Mutating a minibinder against a TfoX N-terminal domain-containing protein

The target was a bacterial TfoX N-terminal domain-containing protein.

Target sequence: MLDSICPIHSSHYLCSNALSSNGASNMSVDSEFTAFVLDQLSSMGTFETSNQFGGTALLRNGAAFAKIKHGSLWLRVDAGNVDDFIEKGMVQYTYGKDGSRKLNFYETPAEVLEEAETLIQWATKACDAASRSKK

Starting minibinder, 74 residues: QSFEEIQRLAKKVYKKVEKEDDWQDTLAFYSQNYIKQERKIFLEAILKLAKKSNSKNSKKIVAEAEREIAEINQ

Co-folded model of the target and the binder:
Amino acid sequence: MLDSICPIHSSHYLCSNALSSNGASNMSVDSEFTAFVLDQLSSMGTFETSNQFGGTALLRNGAAFAKIKHGSLWLRVDAGNVDDFIEKGMVQYTYGKDGSRKLNFYETPAEVLEEAETLIQWATKACDAASRSKK
Amino acid sequence: QSFEEIQRLAKKVYKKVEKEDDWQDTLAFYSQNYIKQERKIFLEAILKLAKKSNSKNSKKIVAEAEREIAEINQ
């Protein structure tokens, strides 16, 4: 089933259903975004990825500094970095019926995501926030 | 966090997540500050409760917890 022409109930799948004879083109849209993020962060030093609770966590020293979910990269925040996100008008990760429950993650600005050096700076601050929050 | 404290939290959290549509995000919220060993204890406690349960999310929670524990044990 061809991806761009034939498989698409795009209202049902928005990003799904690449079918192809080569392995790279079988990646879902979420997998392609994850690969992009990992490439952008390739020079920040070591970290791990882990599939946690329906998303992909990025961890350094056992602490999640980022998550990929709902098509976005969410960076860990605390008082040390949250103002950077607020100044860019970014939103906190929320969930629950009325959005009243929150995780300590904010959406990454698109202009930050697109520049690897800048993204690494923001991700490093997120690592610092995650380190301060370790139990 | 002692083993006993994590066990008590897991019990409280399981009661929230067993029928809740956003159970994945709720589990993430209550475990977001755990290091790897604490996270493993939490997941094992959740797994035990989910295996004894026959609720809306119990099978999905079992599958997720088993997968994540296996990843931690690598």

All structures and binding outcomes here were computed, not measured.

The first step was I35Y, in a binder loop where isoleucine rested against the target's K134. In summary, the prediction was a neutral change, and the starting design remained the parent. Tyrosine kept that contact and reached the target's G62, while binder R39 came away from target F53, so gains and losses may have cancelled out.

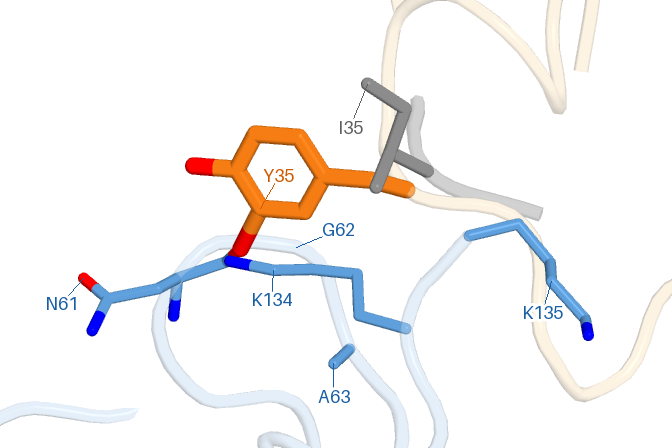
I35Y, with the old side chain in gray, the new one in orange, and target residues including G62 and K134 in blue. These views use one predicted model apiece and draw its polar contacts as dashes; a bond that most other predictions lack is treated as absent in the text.

Next came F29E, in the binder's second helix, where phenylalanine lay against the target's L103. This variant was predicted to bind far better and became the parent. Glutamate still touched L103, but added a hydrogen bond to target Y95 and a salt bridge to target R101, and the binder shifted its pose. An acid probably suited these polar neighbors better than a hydrophobic ring did.

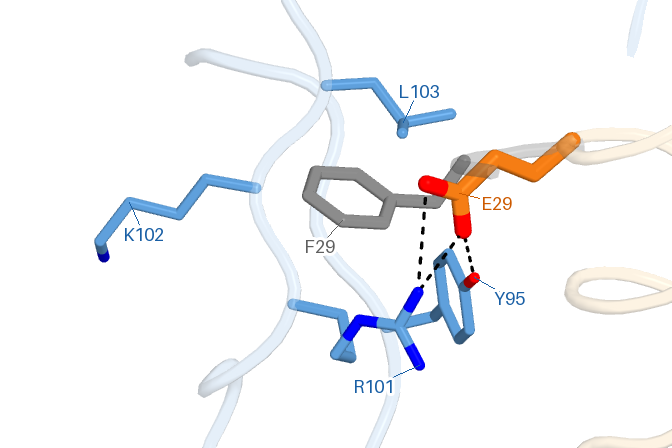
F29E beside target Y95, R101, K102 and L103.

N33D changed a loop asparagine that hydrogen-bonded to the backbone of target A64. Predicted affinity went down sharply. Aspartate kept that bond and even formed a salt bridge with target R76, but binder Q32 lost its backbone bond to target Q52, and binder K36 its salt bridge to target E48. The local gain apparently came at the neighbors' expense.

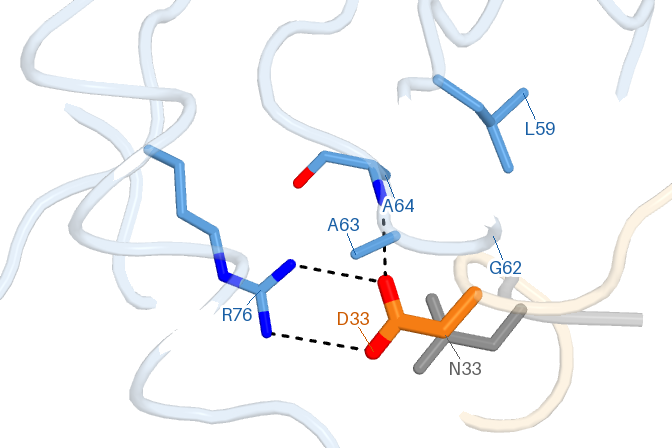
N33D with target A63, A64 and R76.

E64D shortened a glutamate in the fourth helix that only grazed the target's F53 and G54. The model estimated that this diminished binding. Aspartate settled against F53, while binder R39 lost its hydrogen bond to the backbone of target N51, which may account for the cost.

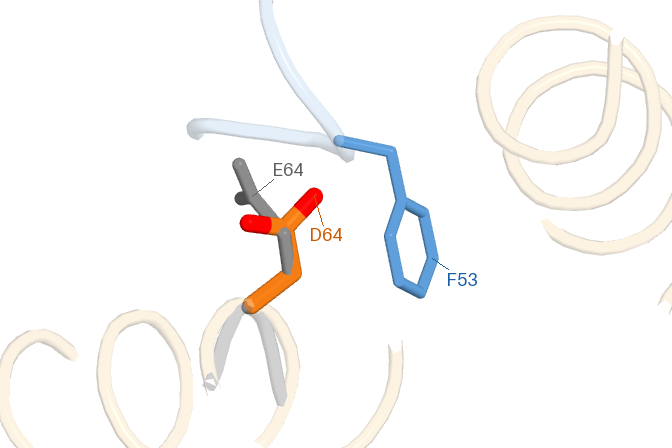
E64D near target F53, with the old binder laid onto the new pose.

Q24V replaced a second-helix glutamine that leaned on target F53. Introducing it greatly decreased the computed affinity. Valine still touched F53, but packing was lost between binder F42 and that ring, and between binder D25 and target Y93. A short, branched side chain, less comfortable in a helix, may have unsettled its surroundings.

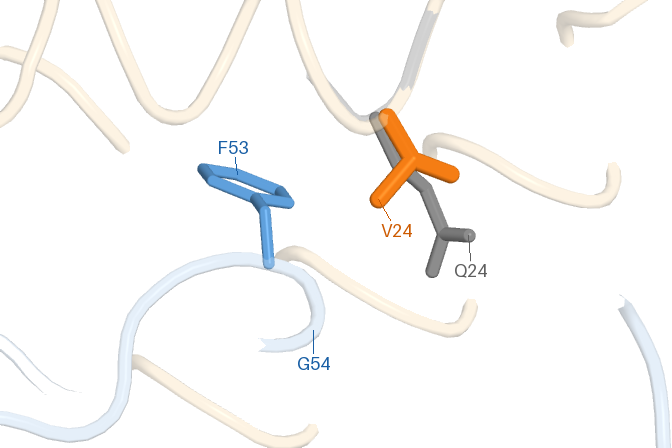
Q24V near target F53 and G54, with the old binder laid onto the new pose.

N33L returned to the loop asparagine bonded to the backbone of target A64. The predicted result was a large setback. The model could not place this variant reliably on the target. Leucine is close to asparagine in size, but its side chain cannot form hydrogen bonds, a plausible handicap here.

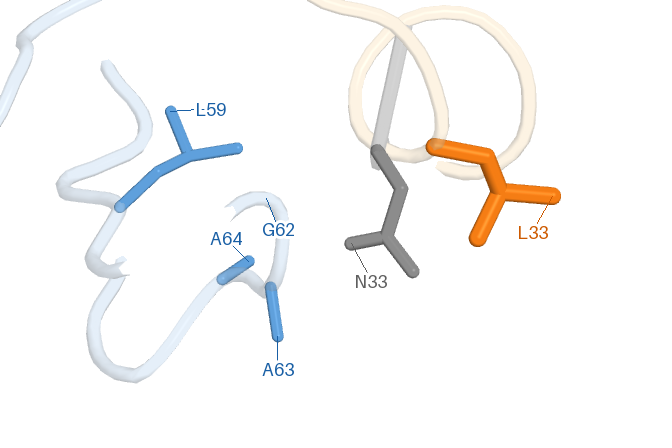
N33L laid onto the parent's pose, near target L59, G62, A63 and A64.

E68W put tryptophan in the fourth helix, where glutamate touched target Q52 and hydrogen-bonded to the backbone of target F53. The variant was expected to bind far worse. No dependable arrangement of the complex emerged, so either the missing carboxylate or the added bulk could have been responsible.

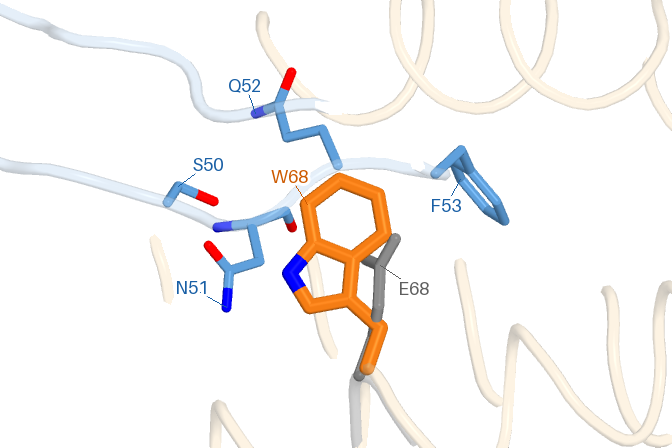
E68W laid onto the parent's pose, beside target S50, N51, Q52 and F53.

Y34S removed a loop aromatic that only brushed the target's S50 and Q52. Predicted affinity fell steeply, and the binder's position became uncertain. Such faint contacts did not explain the loss, though the ring may have helped shape the binder's own loop.

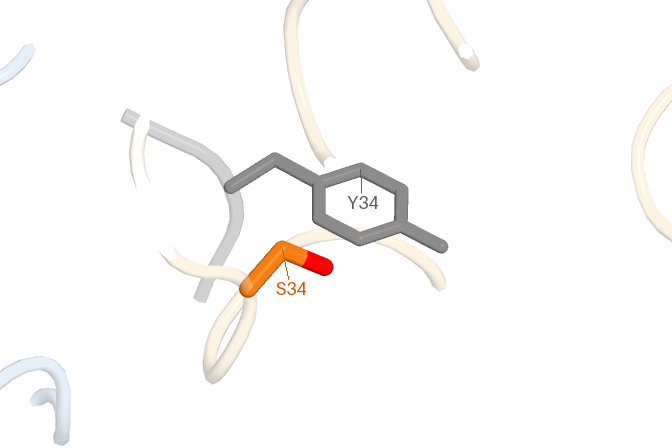
Y34S, with no target residue close enough to be drawn.

E68L again replaced the glutamate that met target Q52 and the backbone of target F53. By the model's estimate, it greatly weakened binding, and no trustworthy pose was found. Since leucine fared poorly just as the much larger tryptophan had, losing glutamate's polar end seemed a likelier cause than bulk alone.

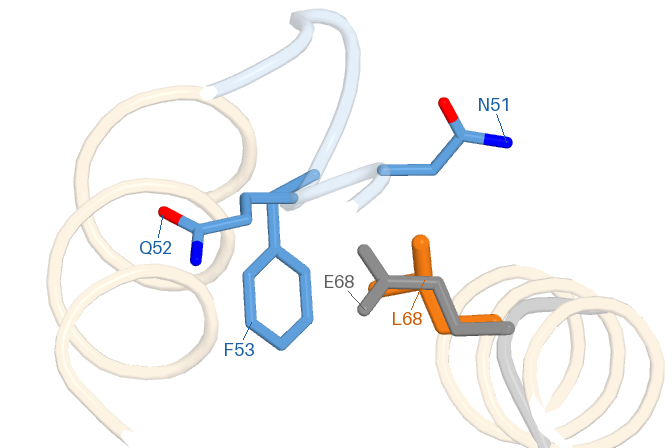
E68L laid onto the parent's pose, beside target N51, Q52 and F53.

R39N shortened a third-helix arginine that lay along target Q52 and hydrogen-bonded to the backbone of target N51. The mutation decreased predicted affinity. Asparagine only skimmed target Q52 and F53, and the binder moved, trading some hydrogen bonds for others. It probably lacked the reach to do arginine's job.

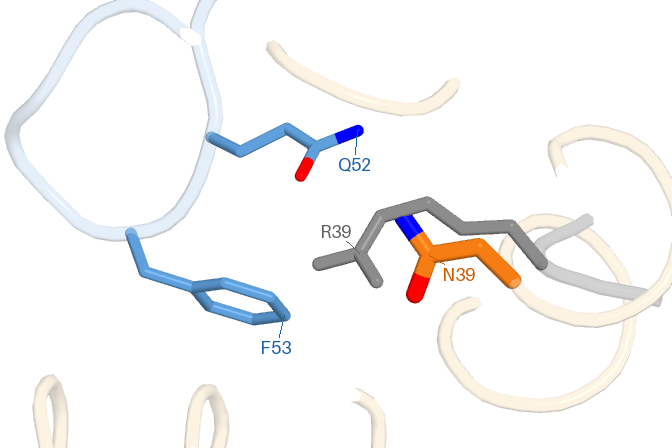
R39N near target Q52 and F53, with the old binder laid onto the new pose.

L27Y enlarged a second-helix leucine that sat against target F53. The computed outcome was a major setback. Tyrosine still met F53, and binder W23 joined it, but the pose shifted and binder Q32 and N33 let go of target A64. The larger ring may have fitted only by displacing the binder.

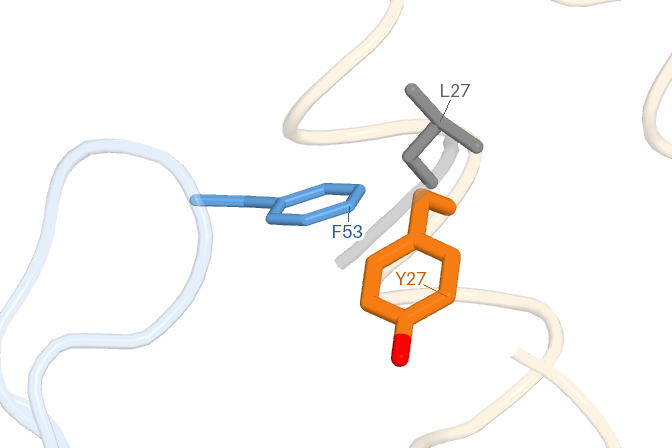
L27Y beside target F53.

I35Y came up again, now on the parent carrying F29E, where the loop isoleucine touched the target's E48 and L59. This time the variant was predicted to bind far better, and it became the parent, carrying F29E/I35Y. In a shifted pose, tyrosine nestled among target G62, A63, A130 and K134 and hydrogen-bonded to target R76 and the A130 backbone. Binder Q32 also gained bonds to target R76 and N104. The site seemed to reward a ring with a polar tip, but only with F29E present, since the same mutation had been neutral without it.

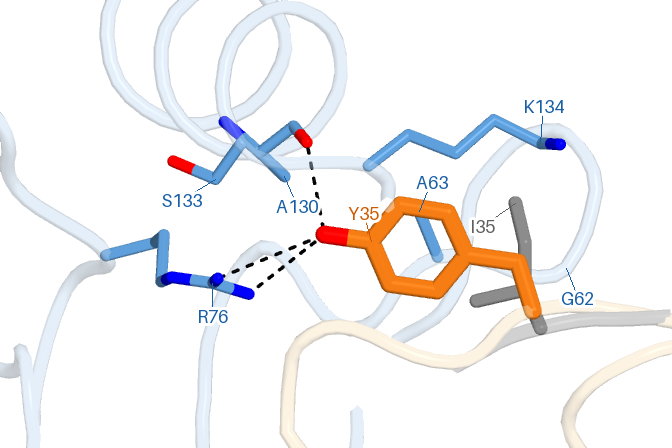
I35Y among target G62, A63, R76, A130 and K134, with the old binder laid onto the new pose.

Q24V was then repeated on this new parent, whose glutamine still rested on target F53. Predicted affinity again dropped sharply. Valine kept the contact, but the binder shifted, its Y35 moving to target E48 and L59 and its Q32 losing the bonds to target R76 and N104. In both backgrounds, valine appeared to disturb contacts beyond its own.

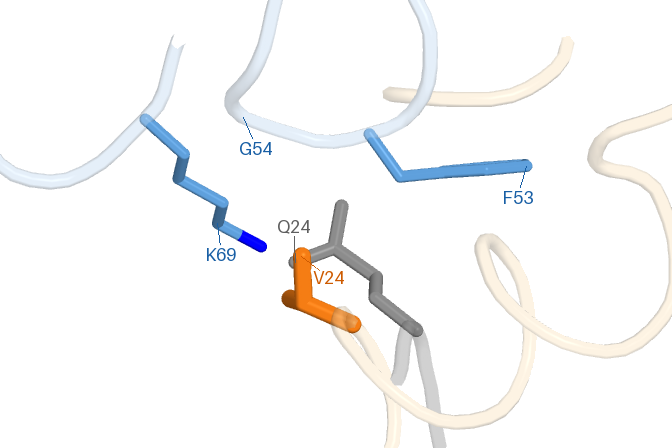
Q24V with target F53, G54 and K69.

K16H changed a first-helix lysine that sat near the target's R101, another positive charge. The model estimated that binding was greatly diminished. Histidine hydrogen-bonded to R101, but the pose moved and binder Q32 again lost its hold on target R76 and N104. Relieving an apparent repulsion seemed to be worth less than the arrangement it upset.

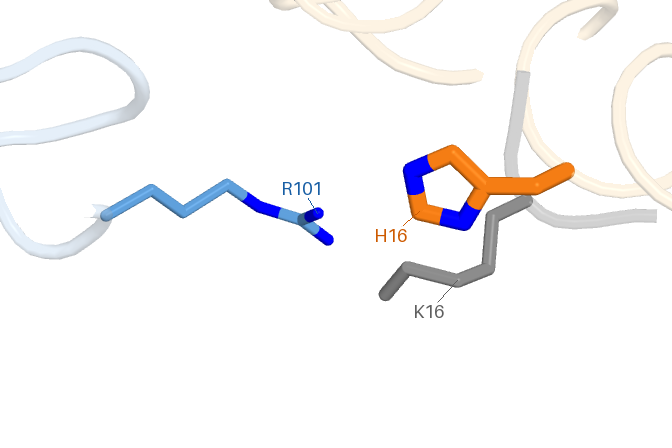
K16H beside target R101.

A28L added bulk in the second helix, where alanine made only glancing contact with target F53, K67 and L103. Introducing leucine strongly decreased the modelled affinity. It pressed against those same residues, while binder R39 lost its hydrogen bond to target Q52. Crowding was a possible cause, though the contacts alone did not explain so large a drop.

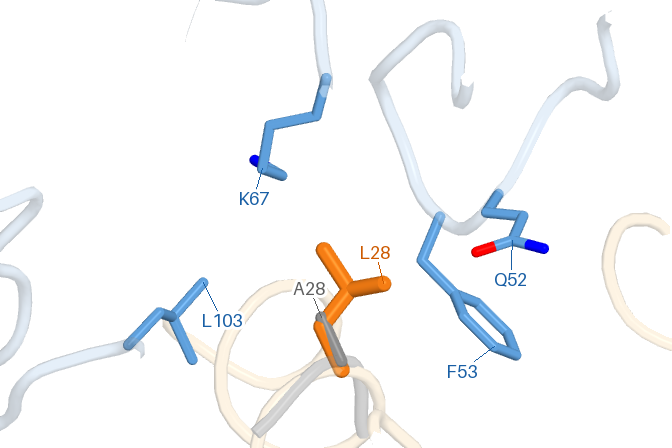
A28L among target Q52, F53, K67 and L103.

E29N replaced the second-helix glutamate introduced earlier, which in this parent touched and hydrogen-bonded to target Y95. The prediction amounted to a large setback. Asparagine lay against target Y95 and L103 but bonded to target K67 instead, and in the shifted pose binder Q32 lost its bond to target R76. With both phenylalanine and asparagine faring worse, this position probably favored glutamate's combination of reach and charge.

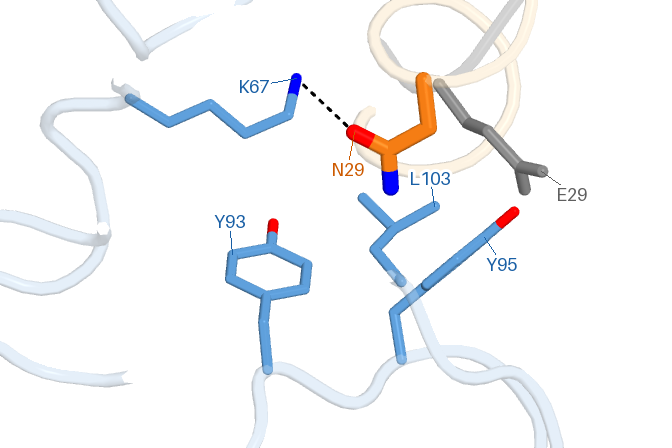
E29N near target K67, Y93, Y95 and L103, with the old binder laid onto the new pose.

N33Q lengthened the loop asparagine, which now hydrogen-bonded to target R76, touched target S133 and K135, and shared a backbone hydrogen bond with K135. The variant was predicted to bind far worse and could not be positioned with confidence. Taken with aspartate and leucine, this suggested that both asparagine's length and its neutral amide mattered.

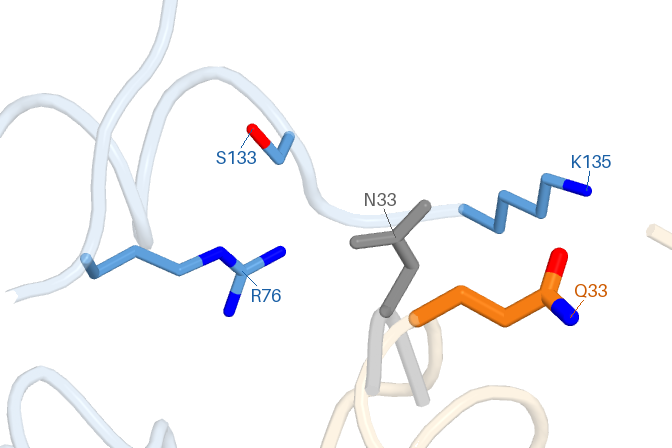
N33Q laid onto the parent's pose, near target R76, S133 and K135.

S31L replaced a second-helix serine that scarcely reached target F53. Predicted affinity stayed about the same, and the parent was kept. Leucine and binder E68 both gained contact with F53 while binder L43 lost it, so the packing around that ring was probably just redistributed.

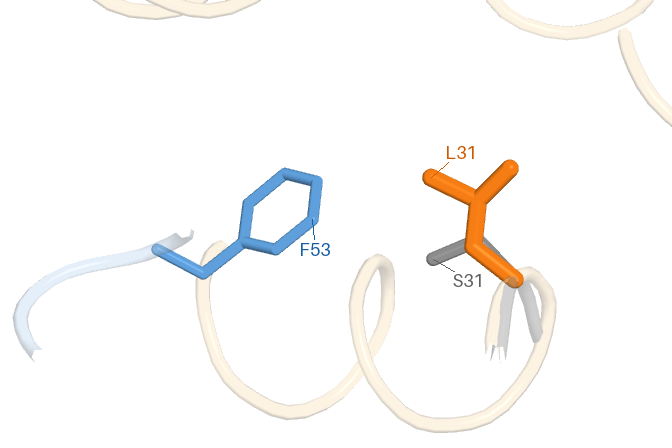
S31L beside target F53.

D25W swapped out a second-helix aspartate that formed a salt bridge with target K69, hydrogen-bonded to target Y93, and lay against both Y93 and target Y95. The model estimated a severe loss of binding and gave no reliable pose. Tryptophan could not supply the negative charge and was probably too large for the space.

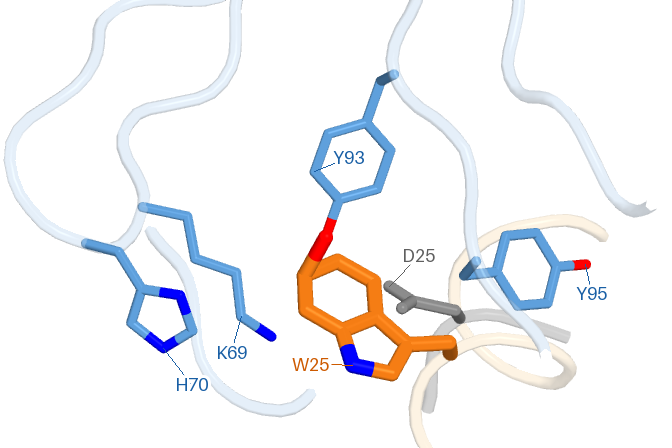
D25W with target K69, H70, Y93 and Y95.

The best design overall was F29E/I35Y, which had a confidently modelled interface and was predicted to bind far better than the start.

Final sequence: QSFEEIQRLAKKVYKKVEKEDDWQDTLAEYSQNYYKQERKIFLEAILKLAKKSNSKNSKKIVAEAEREIAEINQ

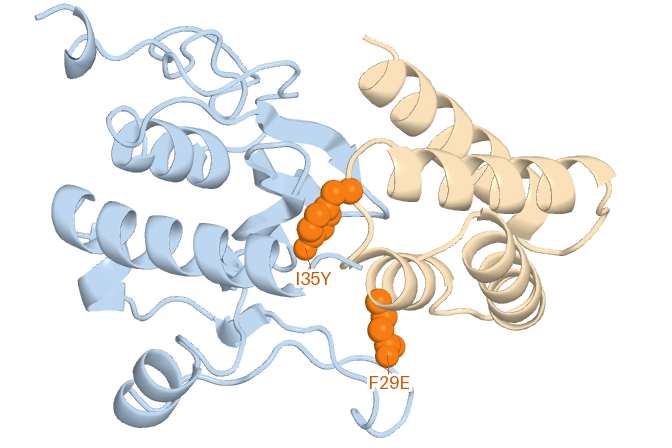
The whole final complex, with the target in pale blue, the binder in pale orange, and the F29E/I35Y side chains as orange spheres.

For this target, the predictions favored acidic side chains on the binder's second helix, with D25 facing target K69 and Y93, and E29 facing target Y95. With E29 in place, they favored tyrosine at binder position 35, where it could both pack between target G62, A63, A130 and K134 and hydrogen-bond to target R76. The same binder loop did best with asparagine at 33 and tyrosine at 34, while nearby Q32 bonded to target R76 and N104.

Around the target's S50 to F53 stretch, the predictions favored a mix of packing and long polar side chains. Binder Q24, L27 and L43 lay against F53, while binder R39, E64, R67, E68 and E71 supplied hydrogen bonds, although positions 43, 67 and 71 were never varied. The changes to avoid in the binder were shortening R39 or E64, putting hydrophobic residues at 25, 33 or 68, enlarging L27 or A28, and using valine at 24 or histidine at 16. A new local contact was often not enough: several mutations made one and still lowered predicted affinity as contacts elsewhere fell away.